# Substitutions in a minibinder against a Pseudonocardia DUF222 protein

The target is a DUF222 domain-containing protein from Pseudonocardia.

Target sequence: MYLSTEQARALELLDGRDARVDQLRAPVARQLHDRGLIDADGAVTAAGAVVVEVIYAQRFADGVAEMKARIRHHRLGRPGG

Starting binder sequence: SGRVIRNFADLEQHLDDALRAIRAARSAEERVALLERFLRELYEARPGLTDPEREMADEIIEQFEEQLRRERRVAQ

The predicted pose of the binder on its target:
Amino acid sequence: MYLSTEQARALELLDGRDARVDQLRAPVARQLHDRGLIDADGAVTAAGAVVVEVIYAQRFADGVAEMKARIRHHRLGRPGG
Amino acid sequence: SGRVIRNFADLEQHLDDALRAIRAARSAEERVALLERFLRELYEARPGLTDPEREMADEIIEQFEEQLRRERRVAQ
């Protein structure tokens, strides 16, 4: 299942309780619901939870890559960074 | 349990080890346990690091703690 960047971010925010469904743009909330990723109340479904795990894995990998790039910057002879 | 993080190279290896372990894990419960261990190792290393290394370790801690909160929600 392919989600837009906005849909994926919205689903992550709903799962993390960093947003409520009424704070989303209506088309985004509708698309998440139509795809079975949230229910009518905006709660993440079982299918949504599987997609959230994929999103979290990507977020972690991205964070690791960013931190490694900053470490390499320190190691490659740029004092302070 | 015997690994010591002493410098930037060890911090980079720690990040590599963490990503590899998290990708190999089979459940959110396993990822929680791994993140808790990796965080403990970072906290234990902090006193022996230089100021720039400690600053980096603290940023890694913040990112790992955010991921830990996410994984705990999935595990529940």

All structures and effects on binding described here come from computational prediction, not from measurements at the bench.

## Helix 1 and the target's basic patch, with changes in helix 3

The first mutant is Ala9→Gln, at a helix 1 position that only grazes target Arg75. With this substitution, the binder likely ranks alongside the starting design, which remains the reference. Gln9 does rest against Arg75, but that contact brings no predicted benefit.

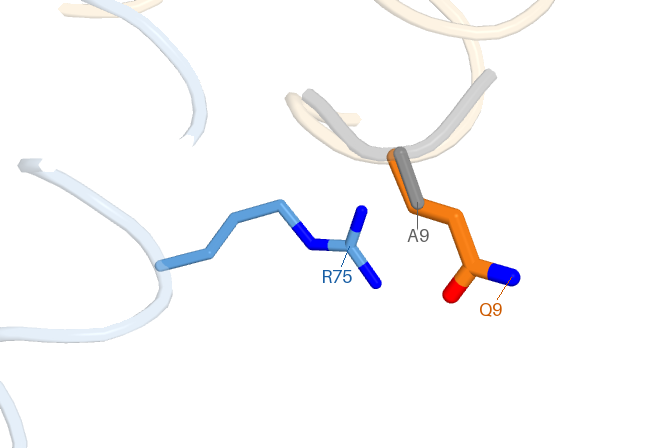
Ala9→Gln beside target Arg75, with the old side chain in gray, the new one in orange and the target in blue. In every panel, a dashed line is a polar contact in that particular model; some don't hold up in repeat predictions, and the text doesn't count them.

In Ala9→Val + Glu12→Leu + Phe64→His, the original Glu12 lies against target Lys68 and Ile71 and pairs with Arg72 and Arg75, while Phe64 in helix 3 touches target Phe60. Checked in silico, this looks like a major downgrade. No reliable bound arrangement emerges. Removing an acid from a basic patch and making a hydrophobic contact more polar could both contribute.

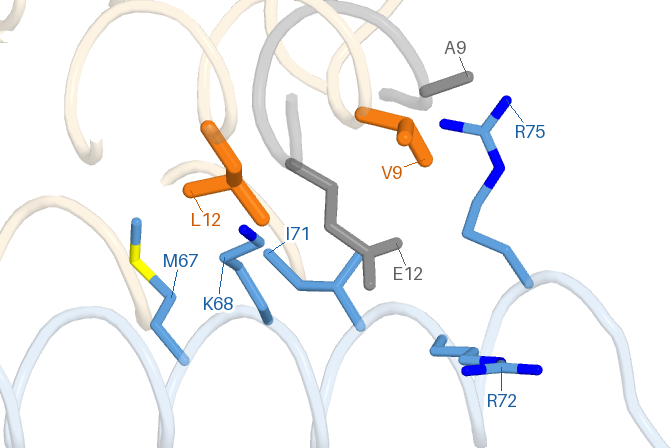
Glu12→Leu and Ala9→Val near target Lys68, Ile71, Arg72 and Arg75.

Glu12→Asp + Gln67→Tyr shortens that same acid and replaces a helix 3 glutamine that touches target Phe60 and hydrogen-bonds to the backbone of target Tyr56. The predicted outcome is a more stable complex, and this becomes the reference. Asp12 forms a salt bridge with target Lys68, while Tyr67 lies against target Tyr56 and Phe60 and hydrogen-bonds to Glu53. Nearby, binder Glu66 pairs with target Arg59, and binder Arg70 switches from target Glu12 to Asp15. Aromatic packing and rearranged charge pairs are both plausible reasons, so neither substitution gets sole credit.

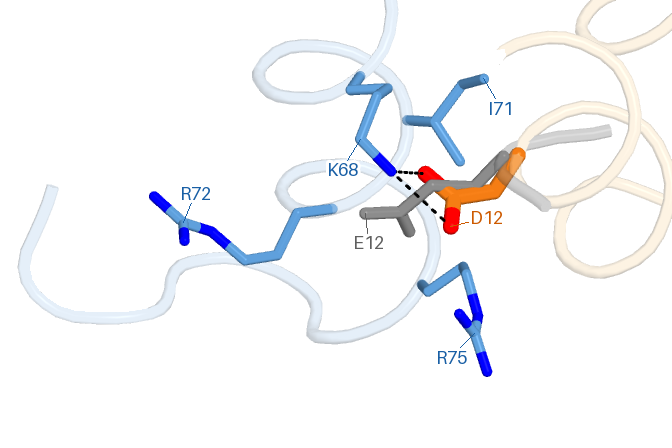
Glu12→Asp among target Lys68, Ile71, Arg72 and Arg75.

Asp16→Thr removes another helix 1 acid paired with target Lys68. In predicted binding, this mutant ranks level with the reference and is set aside. Thr16 hydrogen-bonds to the lysine, and binder Asp12 adds a backbone hydrogen bond to it, perhaps compensating for the lost salt bridge.

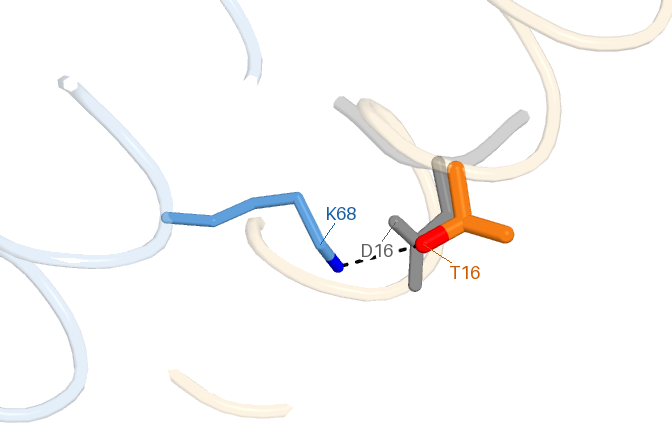
Asp16→Thr next to target Lys68.

## The end of helix 3 and positions in the other helices

Ile22→Leu + Arg73→Lys changes a helix 1 contact with target Phe60 and a helix 3 salt bridge to target Asp15. In silico, the pair looks like a downgrade. Leu22 still reaches Phe60 and Lys73 pairs with target Asp18 instead, but binder Leu19 leaves target Val64 and binder Glu66 loses target Arg59. Even these conservative changes seem to shift how the helices sit.

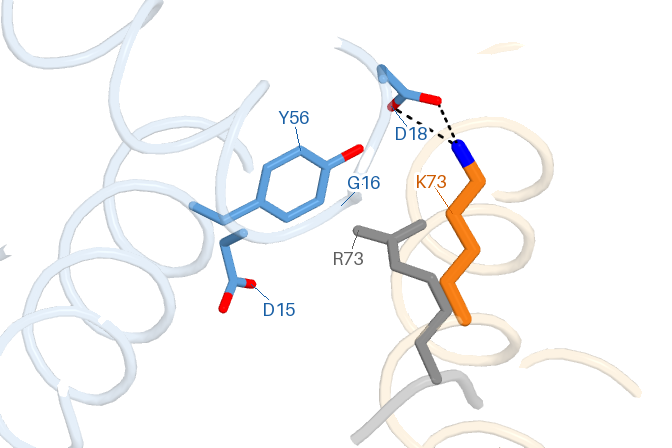
Arg73→Lys with target Asp15, Gly16, Asp18 and Tyr56.

Glu44→Ala + Glu71→His removes two acids: Glu44 in helix 2 has no lasting target contact, and Glu71 in helix 3 sits near the like charge of target Glu53. The pair is predicted to destabilize the complex severely. His71 looks comfortable, hydrogen-bonding to target Glu53 and touching Tyr56. However, binder Arg70 trades target Asp15 for Glu12 and approaches the target's positive Arg9 and Arg59, while binder Glu66 loses its salt bridge. Disruption of this wider charge network may outweigh the local gain.

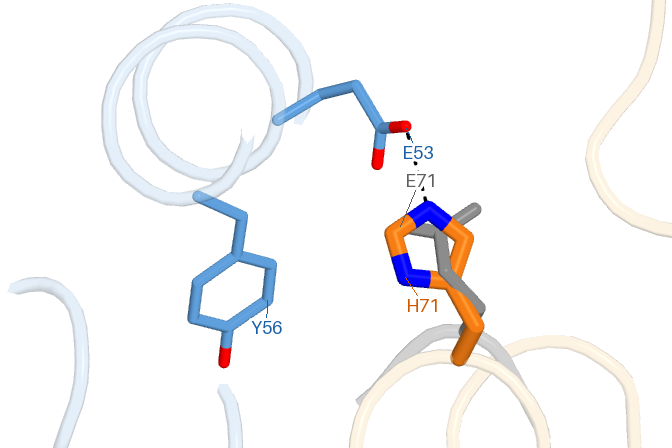
Glu71→His facing target Glu53 and Tyr56.

## Along the target helix from Phe60 to Arg75

Phe8→Trp enlarges a helix 1 ring that rests on target Ile71, His74 and Arg75. The mutant likely ranks alongside the reference, which stays as it is. Trp8 touches the same residues, suggesting that either aromatic side chain covers this patch adequately.

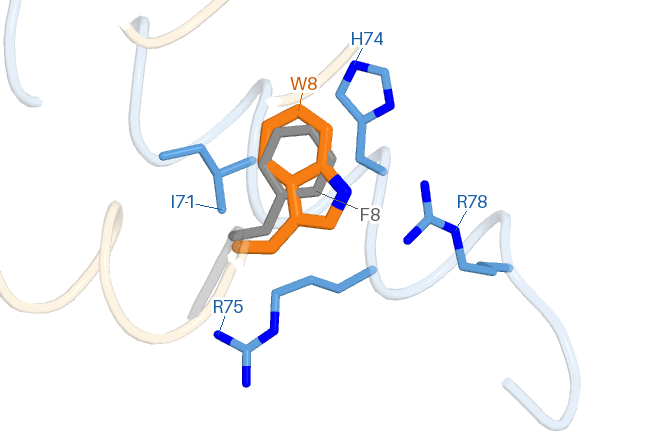
Phe8→Trp against target Ile71, His74, Arg75 and Arg78.

Phe8→Trp + Asp16→Thr + Gln63→Met combines two substitutions already seen with one in helix 3, where Gln63 touches target Gly63 and hydrogen-bonds to the backbone of target Phe60. Checked computationally, it looks like an upgrade, and all three carry forward into the reference. Met63 lies across target Gly63, Val64 and Met67, where glycine's lack of a side chain leaves room for a flexible hydrophobic group. Since Trp8 and Thr16 are each neutral alone, Met63 is the likeliest contributor, although a combined effect remains possible.

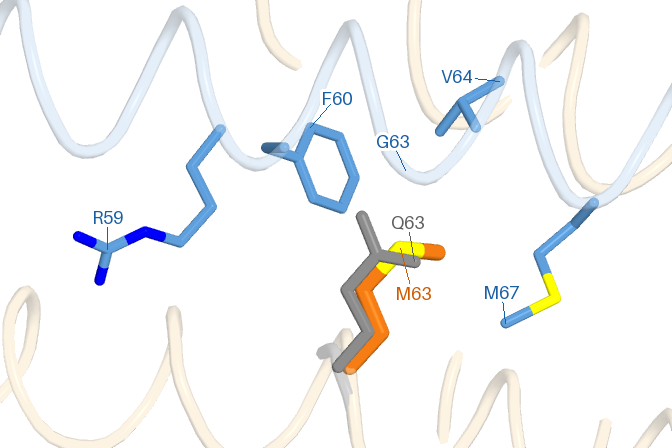
Gln63→Met over target Phe60, Gly63, Val64 and Met67.

Leu15→Ile alters a helix 1 residue nestled against target Val64, Met67 and Lys68. The modelled outcome is a much less stable complex. Ile15 keeps only Lys68, binder Leu19 loses target Ala61, and binder Ile22 loses target Phe60. Isoleucine is the same size as leucine but branches closer to the backbone, so shape probably matters here as much as hydrophobicity.

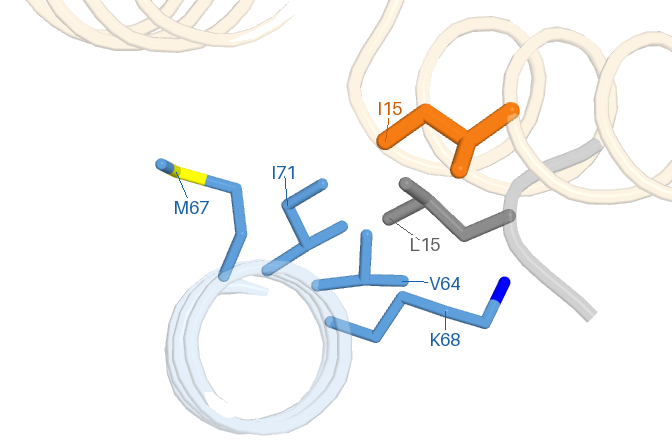
Leu15→Ile beside target Val64, Met67, Lys68 and Ile71.

## The helix 1 face and binder position 70

Asp12→Glu + Leu15→Phe + Arg70→Leu changes that leucine together with Asp12, now paired with target Lys68 and Arg75. Binder Arg70, in helix 3, runs along target Val52, Glu53 and Tyr56, pairs with Asp15 and hydrogen-bonds to the Ala49 backbone. This mutant is expected to rank far below the reference. Its placement on the target is uncertain, so there are no contacts to interpret, though crowding by Phe15 is one possibility.

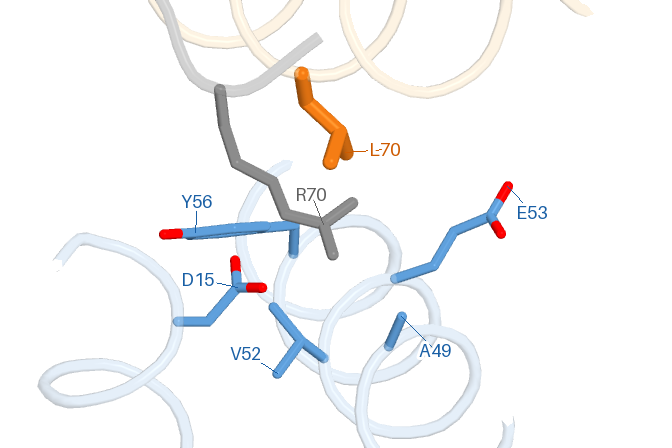
Arg70→Leu near target Asp15, Ala49, Val52, Glu53 and Tyr56.

Ile22→Trp puts a large ring where isoleucine touches target Phe60. The computed result looks like a steep downgrade. Trp22 reaches target Tyr56 and Ala57 as well as Phe60, but binder Glu66 loses target Arg59 and binder Arg70 loses its bond to target Ala49. The extra bulk may disturb the seating of helix 3, a reminder that touching more target need not mean fitting better.

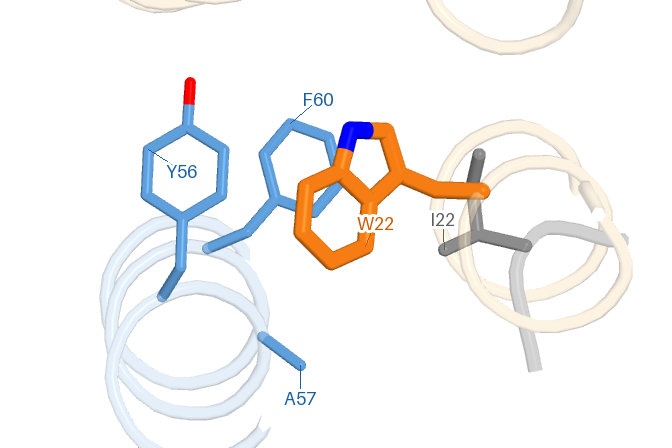
Ile22→Trp with target Tyr56, Ala57 and Phe60.

Leu19→Met + Arg70→Met replaces the helix 1 leucine lying on target Phe60, Ala61 and Val64, along with the arginine that reaches target Asp15. The pair is predicted to destabilize the complex. Met19 keeps the same partners, while Met70 retains target Glu53 and Tyr56 but gives up Val52 and the polar links. Two flexible side chains may fit less snugly, though their effects cannot be separated.

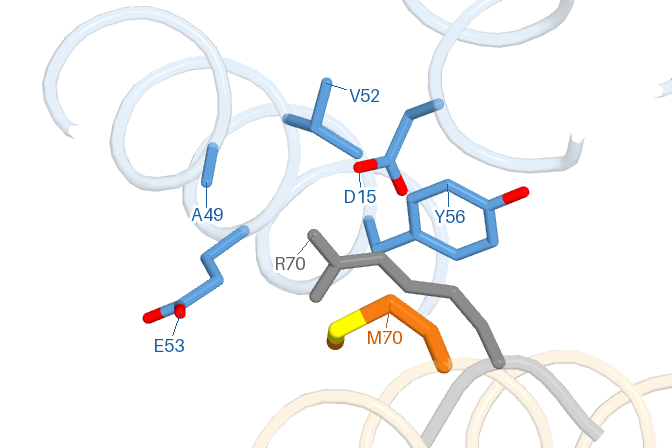
Arg70→Met near target Asp15, Val52, Glu53 and Tyr56.

Asp12→Asn + Leu15→Tyr + Arg70→Lys neutralizes the acid at target Lys68, enlarges the residue on target Val64 and Met67, and shortens the base paired with target Asp15. The binder likely ranks far below the reference. It has no dependable docked structure; lost charge pairing and a poorly accommodated Tyr15 are both candidate explanations.

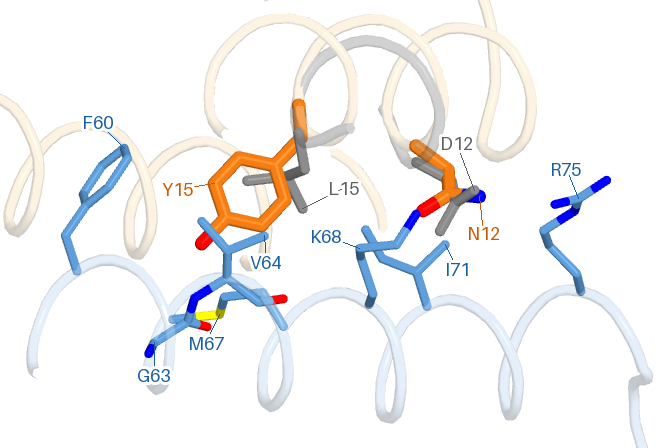
Leu15→Tyr and Asp12→Asn laid onto the reference pose, near target Val64, Met67, Lys68 and Arg75.

Leu11→Tyr + Asp12→Tyr + Leu15→Trp puts three aromatics on helix 1, where Leu11 only brushes target Ile71 and both Asp12 and Leu15 touch target Lys68. In silico, this looks like a severe downgrade. Again the binder cannot be placed with confidence. The helices probably meet too closely here for so much bulk, and the Asp12 charge is gone as well.

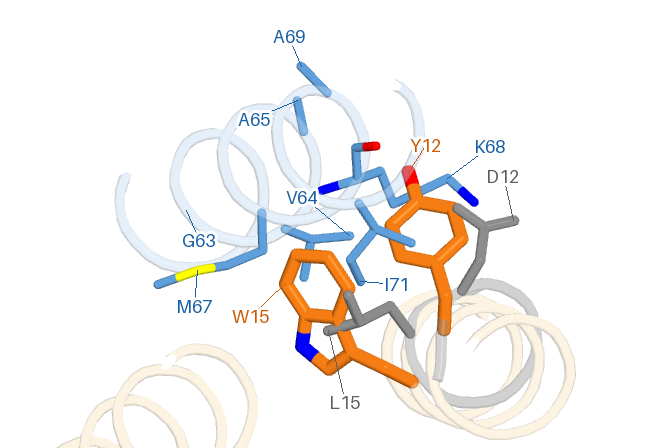
Leu15→Trp and Asp12→Tyr overlaid on the reference pose, near target Val64, Met67, Lys68 and Ile71.

Arg70→Tyr changes only the binder arginine that spans target Val52, Glu53 and Tyr56 and bonds to Asp15 and Ala49. The substitution is predicted to stabilize the complex, making this the new reference. Tyr70 keeps the packing without those polar links, while binder Arg73 gains a hydrogen bond to the backbone of target Asp15. The positive charge at position 70 is evidently dispensable, and a rigid ring may cover this surface at less cost in flexibility than arginine or methionine.

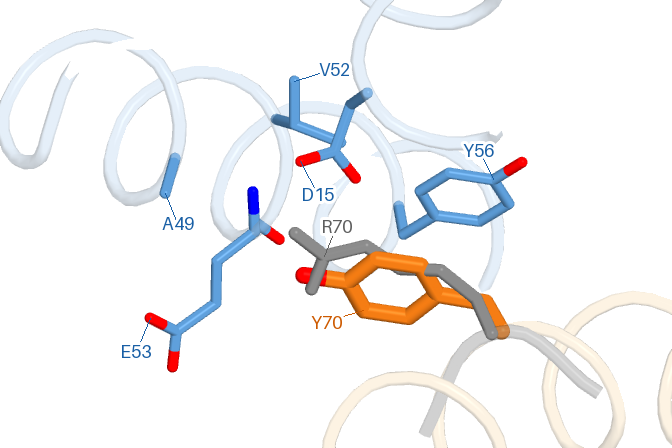
Arg70→Tyr among target Asp15, Ala49, Val52, Glu53 and Tyr56.

## Around target Met67, Ile71 and Tyr56

Leu11→Phe + Ile60→Phe enlarges the leucine that skims target Ile71 and a helix 3 isoleucine resting on target Met67. In predicted binding, the mutant ranks below the reference. Phe11 now sits on Ile71, and binder Phe60 reaches target Phe60, Val64 and Met67. Meanwhile, binder Leu15 loses target Val64 and binder Leu35 loses target Phe60, so the new rings may displace packing that already works.

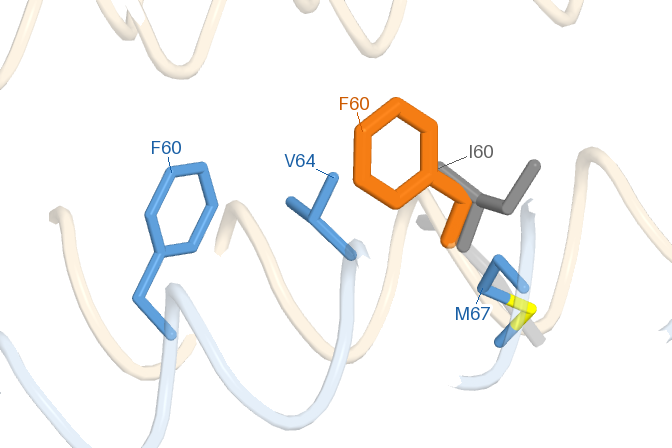
Ile60→Phe opposite target Phe60, Val64 and Met67.

Trp8→Phe + Glu59→Arg + Tyr67→Asn changes the ring on target Ile71, His74 and Arg75, a helix 3 acid paired with target Arg70, and the tyrosine on target Tyr56 and Phe60. The computational check suggests a downgrade. Phe8 keeps its partners, but Arg59 now faces the like charge of target Arg70, and Asn67 loses target Tyr56. Those two changes are the likelier causes, given that Phe and Trp perform alike at position 8 in the earlier comparison.

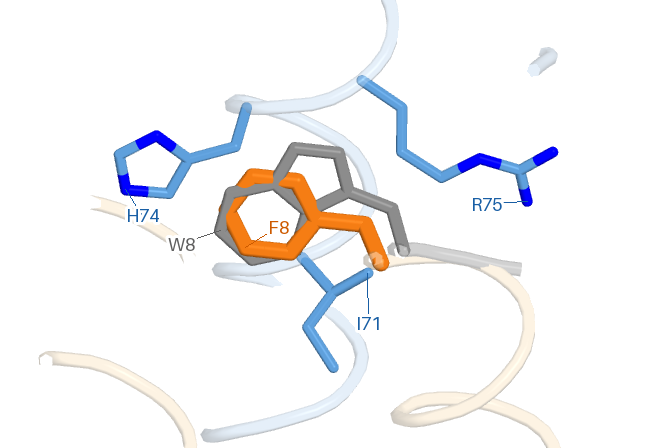
Trp8→Phe against target Ile71, His74 and Arg75.

## The whole interface

The best design carries Phe8→Trp + Glu12→Asp + Asp16→Thr + Gln63→Met + Gln67→Tyr + Arg70→Tyr. It is predicted to bind far better than the starting design, and its interface is modelled with confidence.

Final binder sequence: SGRVIRNWADLDQHLTDALRAIRAARSAEERVALLERFLRELYEARPGLTDPEREMADEIIEMFEEYLRYERRVAQ

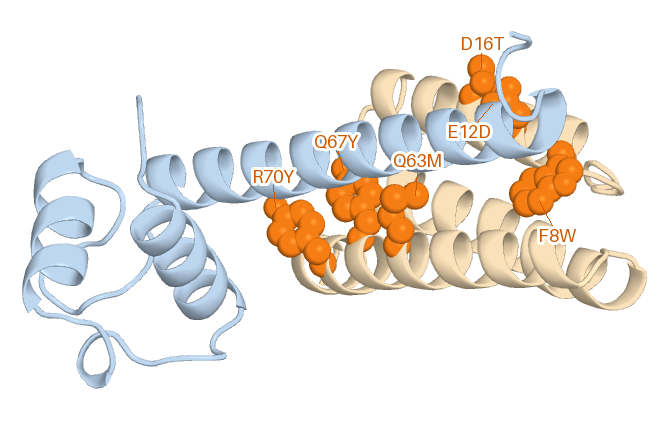
The final complex, with the target in pale blue, the binder in pale orange and the side chains that differ from the start as orange spheres.

The predictions favor a closely fitted hydrophobic face against target Phe60, Val64 and Met67. The binder supplies it through Leu15, Leu19, Ile22, Leu35, Ile60, Met63 and Phe64, with the clearest evidence for keeping leucine at 15 and a modest side chain at 22. Aromatics suit the two ends: Phe or Trp at 8 near target Ile71 and His74, and tyrosines at 67 and 70 around target Tyr56.

Around that face, the favored design places Asp12 and either Thr or Asp at 16 against target Lys68. It also pairs binder Arg31 with target Glu53, binder Glu59 with target Arg70, binder Glu66 with target Arg59, and binder Arg73 with target Asp15.

The predictions argue most directly against isoleucine at 15 and tryptophan at 22. Combined mutants also caution against aromatics at 11, 15 or 60, and against removing the acids at 12 and 59 or those at 44 and 71 together. Extra contacts at one position are a poor guide when they come at the expense of packing or charge pairs elsewhere.